Designing a minibinder against an MPN domain-containing protein

The target is an MPN domain-containing protein: MGCARGRGADRARRHRHRALRRWQPVPEQRPVRRSVVNVALAADADSRIRLLAVAAYPNEGCGVLIGRSDGERVEVVSATSGTNTNTERARDRYVLDPLDMVRADREARTLGLDVVGIWHSHPDHPAIASQFDSDHSWTDYVYLIVRTTVDGAGDLNGFARKDEGEVLEQLALAVTPGAEPMQ

The starting binder is: MKISEQALELARFYERKTGEKIDDEELEIAEKIVAEYLKEFGEKKLNEKLRELIFKSLRRYLRSWRRVRR

Backbone model:
């Protein structure tokens, strides 16, 4: 009597569903792409971003985020410093050197991690993303924006775009204790 | 001055994936990025994995929030 209660229709399923053999949920239509919904920012990475942003003040600092992503959650483990190549207006615009991206990607791969996003600072302005920022964003990456002032680093917020046709939206951001239990 | 076949291949891949055109300045940027990745991996040609890796780096750079065209 035991476990004979099953619905034994699985054979028909295998025969009718051989279009693709990817091991993932198989909805009847193209699945909705998953997008980033939250960020875990390692305390060491948080500290490094703030240090780099303050060192750049009153200019905008920027750099690359290194970590892991499963498509919905992004863990930021480390951050790099970028080079401002904007020769016209360094205080108003920051242009990351293309080789900064290459070097960060190399560092990430050396650590067994990935490039997961970009950070930059807003000297004397709120840490909020604009529509222009949205139009130039990548859907699978996170963007961290930190406010700086003469007094140091202030708010740090994370953003991501859910789909190609949407704008950057603020994410849930948690700083994970990693280095020192400071309390 | 001279753009490699690999950079041209990547630029065309980028245009197909994004619908955006790559101008001459951006093509020179693509050349720099492609050359560096090929050197790192000891490759002379883009393979599928390398193409995807470089595409993401290039797109991120060309669409950076602070990129100012002039």
């Amino acid at each position: 009597m035991g476990c004979a209660r099953g619905r034994g229709a699985d054979r028909a399923r295998r025969h009718r569903h051989r279009a693709l053999r990817r091991w993932q949920p198989v909805p009847e239509q193209r699945p909705v792409r998953r997008s980033v919904v939250n960020v875990a920012l390692a305390a060491d990475a948080d500290s490094r971003i703030r240090l780099l942003a303050v060192a750049a003040y009153p200019n905008e600092g920027c750099g690359v985020l290194i970590g892991r992503s499963d498509g919905e959650r992004v863990e930021v483990v480390s951050a790099t410093s970028g080079t401002n190549t904007n020769t016209e207006r360094a205080r108003d615009r920051y242009v990351l050197d293309p080789l900064d991206m290459v070097r960060a990607d190399r560092e990430a791969r050396t650590l067994g991690l990935d490039v997961v996003g970009i950070w930059h600072s807003h000297p004397d302005h709120p840490a909020i993303a604009s529509q222009f920022d949205s139009d130039h964003s990548w859907t699978d990456y996170v963007y961290l924006i930190v406010r700086t002032t003469v007094d140091g680093a202030g708010d740090l917020n994370g953003f991501a775009r859910k789909d190609e046709g949407e704008v950057l939206e603020q994410l849930a951001l948690a700083v994970t204790p990693g280095a020192e239990p400071m309390q | 001055m001279k753009i490699s076949e690999q950079a041209l291949e990547l630029a065309r891949f980028y245009e197909r994936k994004t619908g955006e055109k790559i101008d001459d300045e951006e093509l020179e940027i693509a050349e720099k990025i492609v050359a560096e990745y090929l050197k790192e991996f000891g490759e002379k040609k883009l393979n599928e994995k390398l193409r995807e890796l470089i595409f993401k780096s290039l797109r991120r750079y060309l669409r950076s929030w602070r990129r100012v065209r002039r």

All structures and binding outcomes here are computed predictions, and none has been measured.

Does Tyr37→His + Trp65→Lys sacrifice binding strength? In the starting binder, our first incumbent, Tyr37 on helix 2 hydrogen-bonds to target Asp105, while Trp65 on helix 3 nestles among target residues including His120, His136 and Tyr143.

Result: Yes, predicted strength falls sharply, and no reliable binding arrangement emerges. Losing either large aromatic side chain could be responsible.

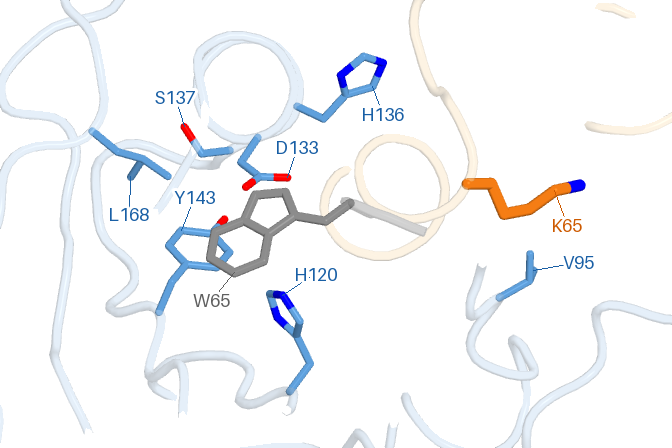
Trp65→Lys overlaid on the earlier pose, with the old side chain gray, the new one orange, and target residues including His120, His136 and Tyr143 blue. Here and below, any dashes link polar atoms that lie close in one sampled model; the discussion ignores those that don't recur across predictions.

Is Ser64→Tyr a gain-of-affinity substitution? This helix 3 serine only grazes target His136.

Result: Yes, predicted affinity improves, and this candidate becomes the incumbent. Tyr64 lies against target Cys62, Val95 and Leu96 and hydrogen-bonds to the Leu96 backbone, probably filling space that serine cannot. The binder also shifts, bringing its Ser57 and Arg60 into polar contact with target Asp105.

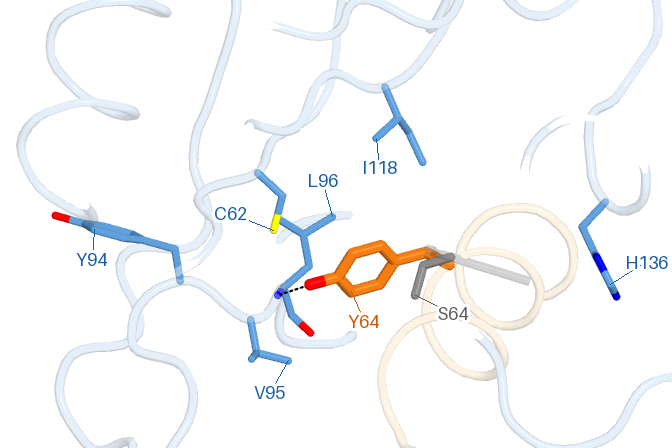
Ser64→Tyr with target Cys62, Val95 and Leu96.

Does Ile29→Trp + Tyr64→His strengthen or weaken the complex? Ile29 on helix 2 rests on target Pro98, and Tyr64 holds the patch around target Leu96.

Result: It greatly weakens the modelled complex, leaving no trustworthy pose. Tryptophan may be too bulky, or histidine too short to replace tyrosine.

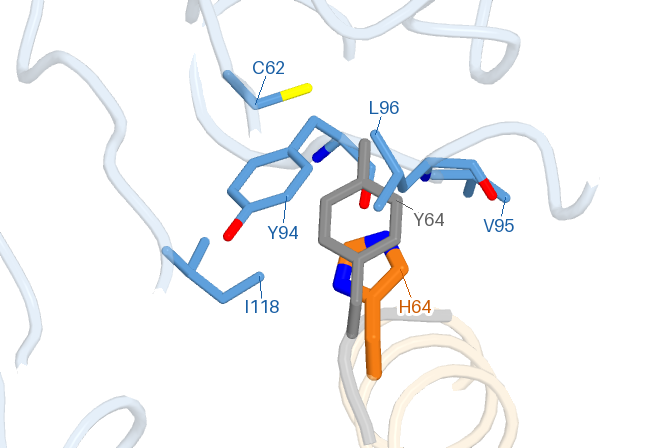
Tyr64→His with target Cys62, Val95 and Leu96.

Does Tyr37→Val do anything to binding at all? In the incumbent, Tyr37 touches target Val102 and hydrogen-bonds to Asp105 and Arg109.

Result: Yes, it weakens predicted binding. Valine merely brushes Val102 and has no hydroxyl, suggesting that reach and hydrogen bonding matter here.

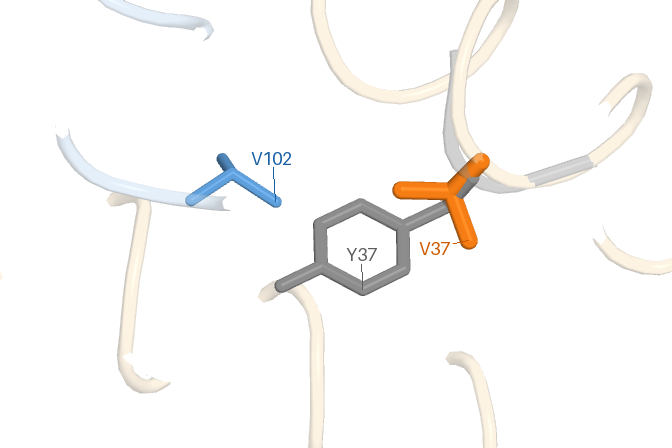
Tyr37→Val with target Val102.

Does Glu40→Arg sacrifice binding strength? Glu40 on helix 2 forms salt bridges with target Arg106 and Arg109.

Result: Yes, much of the predicted strength is lost. Arginine puts a positive charge beside Arg106, and the binder shifts. Repulsion in place of attraction probably outweighs a new salt bridge from binder Lys32 to target Asp97.

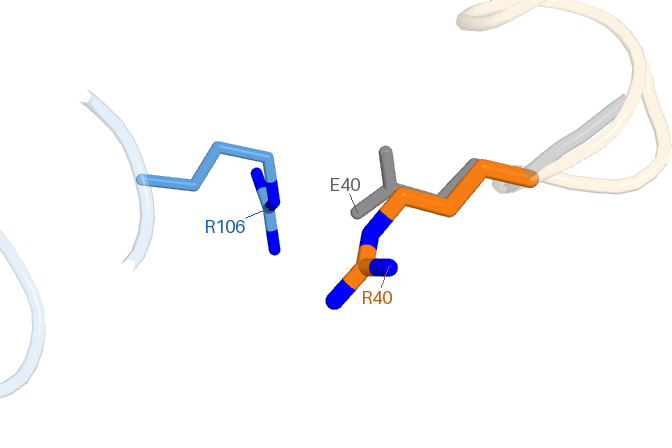
Glu40→Arg with target Arg106.

Does Glu40→Tyr + Arg63→Tyr bring a gain of affinity? Glu40 pairs with the target's arginines, while Arg63 on helix 3 leans on target His136 and Trp138.

Result: No, computed affinity drops steeply. Tyr40 still touches Arg106 but cannot form salt bridges, and Tyr63 finds no lasting partner. Either loss may contribute.

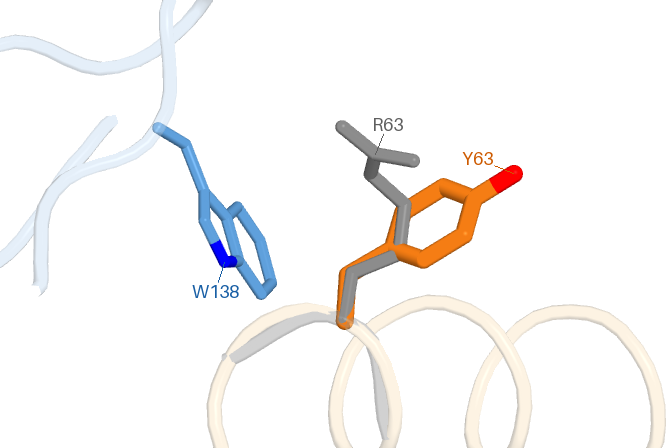
Arg63→Tyr with target Trp138.

Does Ile33→Tyr + Tyr64→Leu strengthen or weaken the complex? Ile33 on helix 2 covers target Pro98 and Val102, and Tyr64 bonds to the backbone of target Leu96.

Result: It severely weakens the predicted complex, and the binder's placement becomes uncertain. Leucine cannot supply that hydrogen bond, and Tyr33 may crowd its site, but the effects cannot be separated.

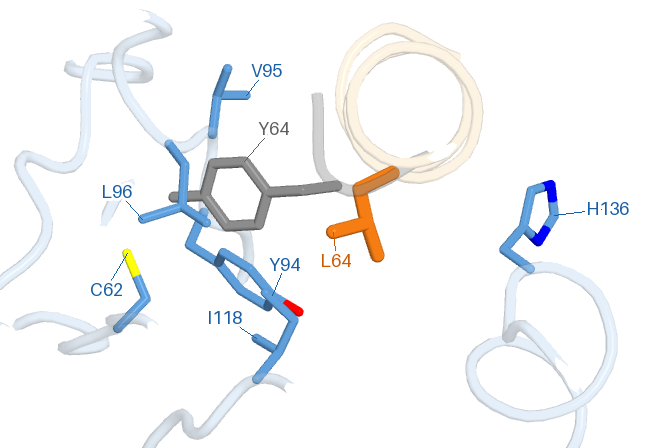
Tyr64→Leu with target Cys62, Val95 and Leu96.

Does Tyr61→Val affect binding at all? Tyr61 on helix 3 hydrogen-bonds to the target's Leu96 backbone and lies along Leu96, Asp97, Pro98 and Met101.

Result: Yes, predicted binding weakens. Valine retains only Pro98 and Met101, so the ring's reach and its hydroxyl are probably missed.

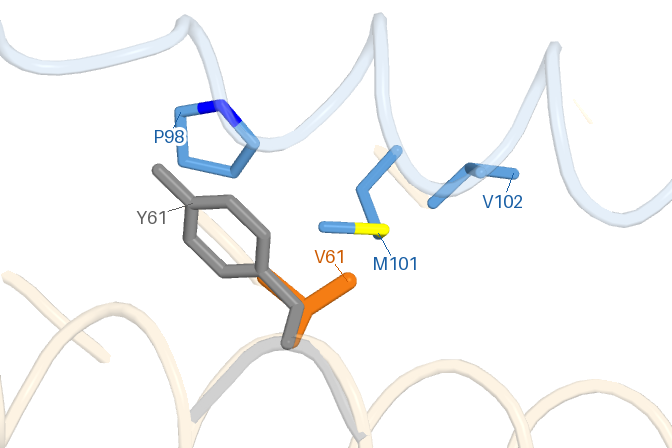
Tyr61→Val with target Pro98, Met101 and Val102.

Does Arg60→Lys sacrifice binding strength? Arg60 on helix 3 bridges target Asp105 and Asp114 and touches Met101, Val115 and Tyr141.

Result: Yes, modelled strength declines. Lysine keeps only the salt bridge to Asp105. Positive charge alone seems insufficient where arginine's broad, flat tip can engage several neighbours.

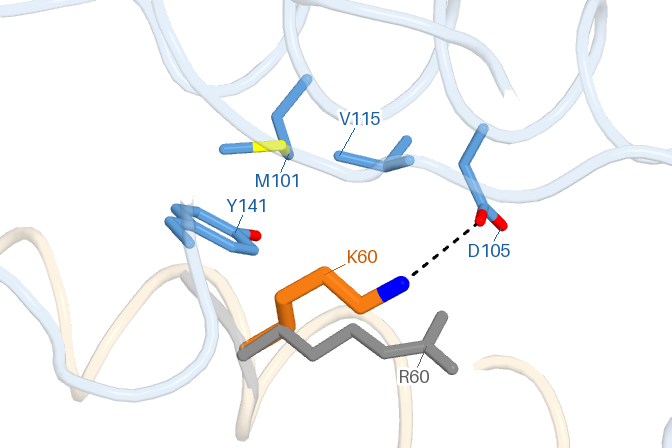
Arg60→Lys with target Met101, Asp105, Val115 and Tyr141.

Is Glu40→Asp a gain-of-affinity substitution? The glutamate reaches target Arg106 and Arg109.

Result: No, it reduces predicted affinity. The pose shifts, and aspartate pairs with Arg106 but not Arg109. It has the same charge with one less carbon, so length likely matters too.

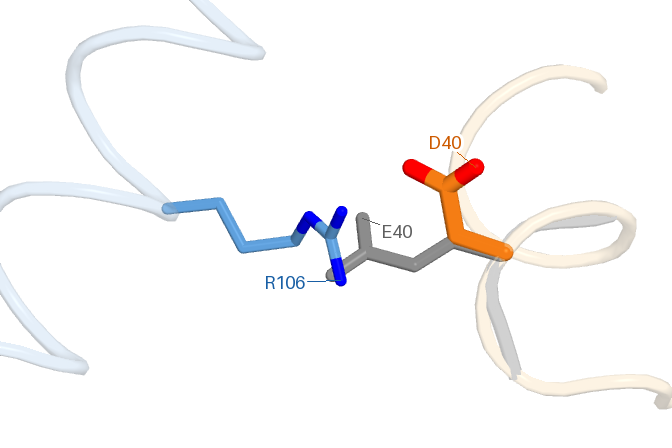
Glu40→Asp with target Arg106.

Does Tyr37→Arg strengthen or weaken the complex? The tyrosine sits on target Val102 and hydrogen-bonds to Asp105 and Arg109.

Result: It weakens the computed complex. Arginine keeps Val102 and forms a salt bridge with Asp105, but comes close to the positive Arg109. A neutral hydroxyl probably suits this mixed-charge patch better.

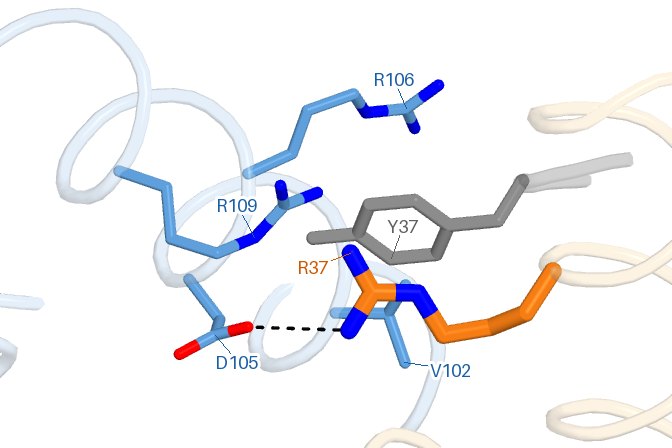
Tyr37→Arg with target Val102, Asp105, Arg106 and Arg109.

Does Glu40→Arg + Tyr61→Val do anything to binding? The original residues engage the target's arginines and its Leu96 backbone, respectively.

Result: Yes, predicted binding is far weaker, with no dependable pose. Each substitution is unfavorable alone, and neither rescues the other.

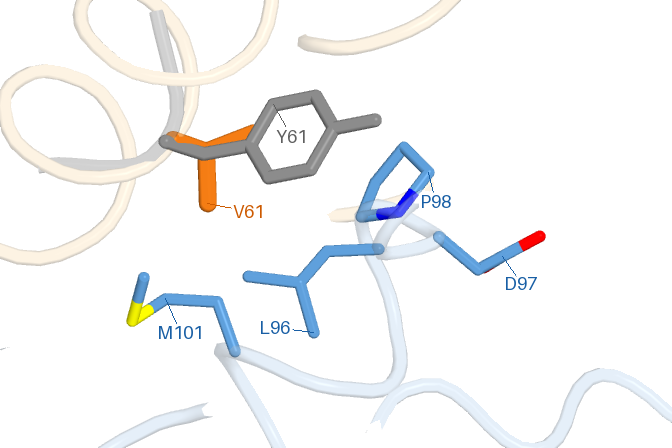
Tyr61→Val overlaid on the earlier pose, with target Leu96, Asp97, Pro98 and Met101.

Does Arg67→Gly sacrifice binding strength? Near the end of helix 3, Arg67 forms a salt bridge with target Glu60 and touches His120.

Result: No, predicted strength improves, making this candidate the incumbent. Glycine only skims target Phe132, but the binder resettles, with its Trp65 on target Val95 and its Arg70 on Phe132. Removing the long side chain may permit a better overall fit.

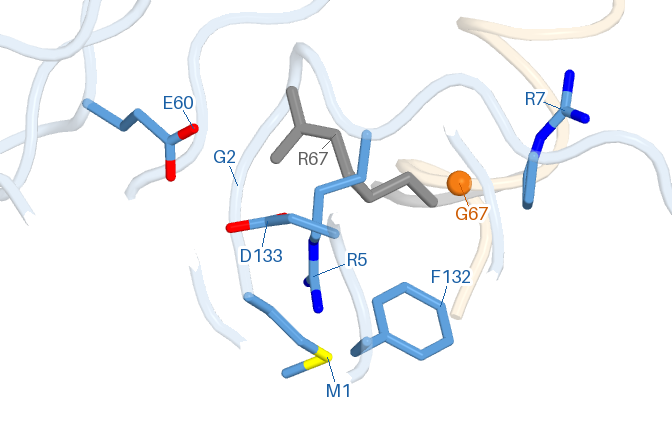
Arg67→Gly with target Glu60, Phe132 and Asp133.

Is Leu62→Glu a gain-of-affinity substitution? Leu62 on helix 3 has no persistent contact with the target.

Result: No, predicted affinity falls greatly, and the binder cannot be placed reliably. The contacts do not explain this; a charge here may disturb the binder's own fold.

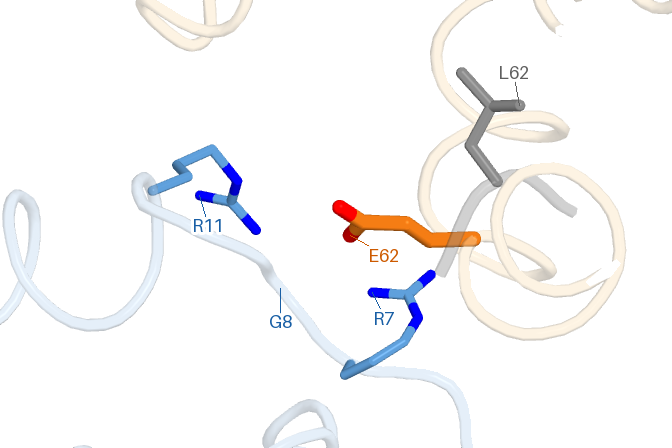
Leu62→Glu overlaid on the earlier pose, with target Arg7, Gly8 and Arg11.

Does Ser57→Thr + Arg69→Gln strengthen or weaken the complex? On helix 3, Ser57 lightly touches target Met101 and Val102, and Arg69 grazes target Arg91.

Result: It strengthens the modelled complex, and both substitutions join the incumbent. In a shifted pose, Thr57 sits against Met101 and Val102, while Gln69 has no regular partner. Threonine's extra methyl plausibly suits this nonpolar patch, though neither substitution is tested alone.

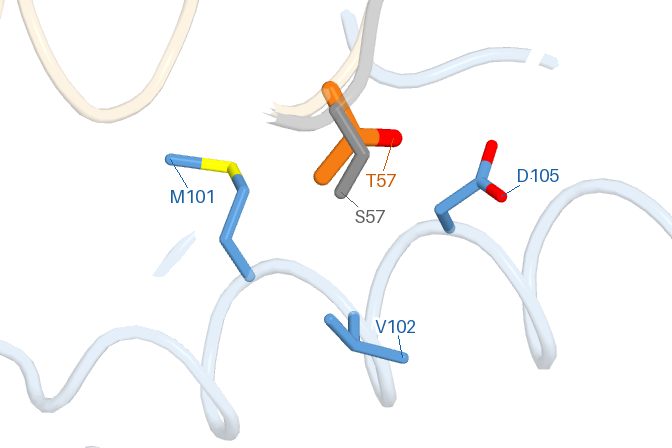
Ser57→Thr with target Met101, Val102 and Asp105.

Does Leu53→Asp + Arg70→Gly change binding at all? Leu53 on helix 3 rests against target Arg109, while the terminal Arg70 now makes no sustained target contact.

Result: Yes, predicted binding is much weaker. Asp53 gains a salt bridge to Arg109 as binder Glu40 loses its own, and Gly70 stays unengaged. The acids may compete for Arg109, although an effect of glycine cannot be excluded.

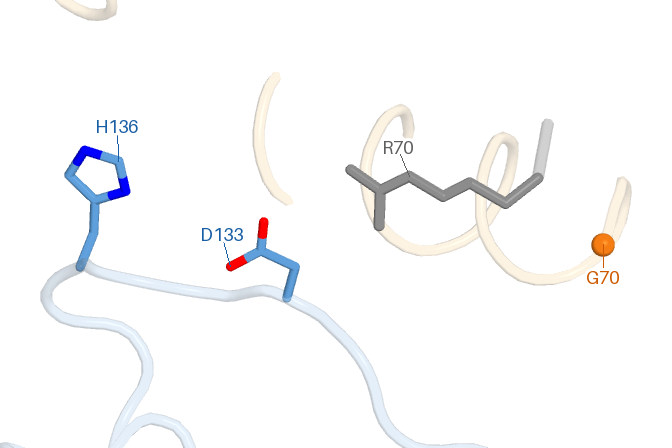
Arg70→Gly with target Asp133 and His136.

Does Arg59→Gly sacrifice binding strength? In the incumbent, this helix 3 arginine has no consistent target partner.

Result: No, predicted strength is about the same, and the incumbent stays. Glycine just brushes target Trp138, and binder Arg70 regains target Phe132. The Arg59 side chain appears dispensable.

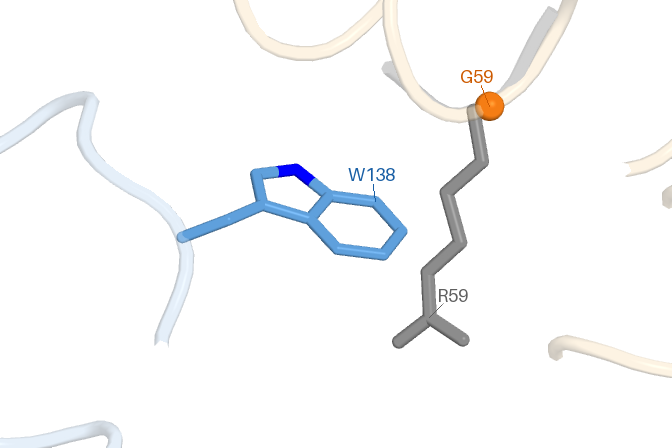
Arg59→Gly with target Trp138.

Is Ala35→Ser a gain-of-affinity substitution? Ala35 on helix 2 makes no lasting target contact.

Result: No, computed affinity is essentially unchanged, probably because serine also stays out of the interface. The substitution is not kept.

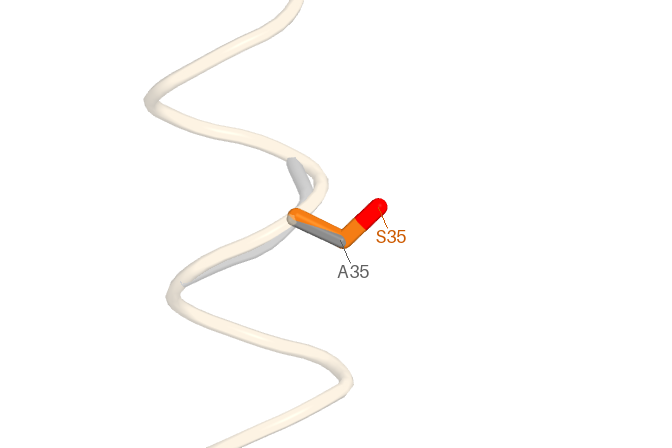
Ala35→Ser, with no target residue near enough to draw.

The best design overall carries Ser57→Thr + Tyr at position 64 (Ser64→Tyr) + Arg67→Gly + Arg69→Gln. Its interface is modelled with confidence, and it is predicted to bind far better than the start.

Its sequence is: MKISEQALELARFYERKTGEKIDDEELEIAEKIVAEYLKEFGEKKLNEKLRELIFKTLRRYLRYWRGVQR

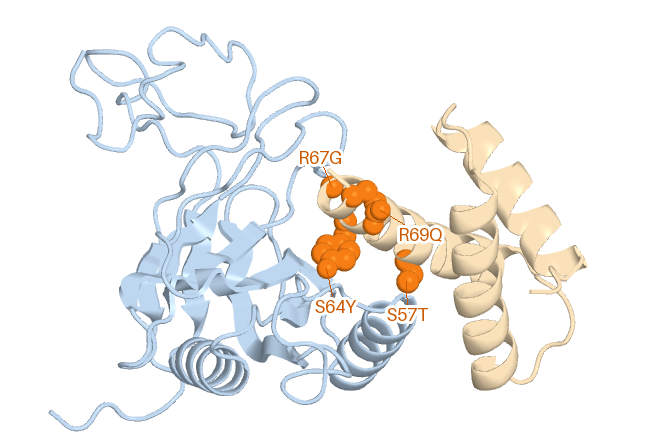
The final complex, with the target pale blue, the binder pale orange, and side chains that differ from the start as orange spheres.

The predictions favor a binder that covers the target's nonpolar surface from Val95 to Val102. Tyrosines at binder positions 61 and 64 combine packing with hydrogen bonds to the target's Leu96 backbone. Binder Ile29, Ile33 and Thr57 add nonpolar contact around target Pro98, Met101 and Val102, though their individual contributions are untested.

At the neighbouring charged patch, the predictions favor matching shape as well as charge: glutamate at binder position 40 for target Arg106 and Arg109, tyrosine at 37 for target Asp105, and arginine at 60 for target Asp114 and its surroundings. They also prefer glycine to arginine at 67. They disfavor shortening these key tyrosines and charged side chains, placing positive charge at 37 or 40, and replacing binder Leu62, or possibly Leu53, with an acid.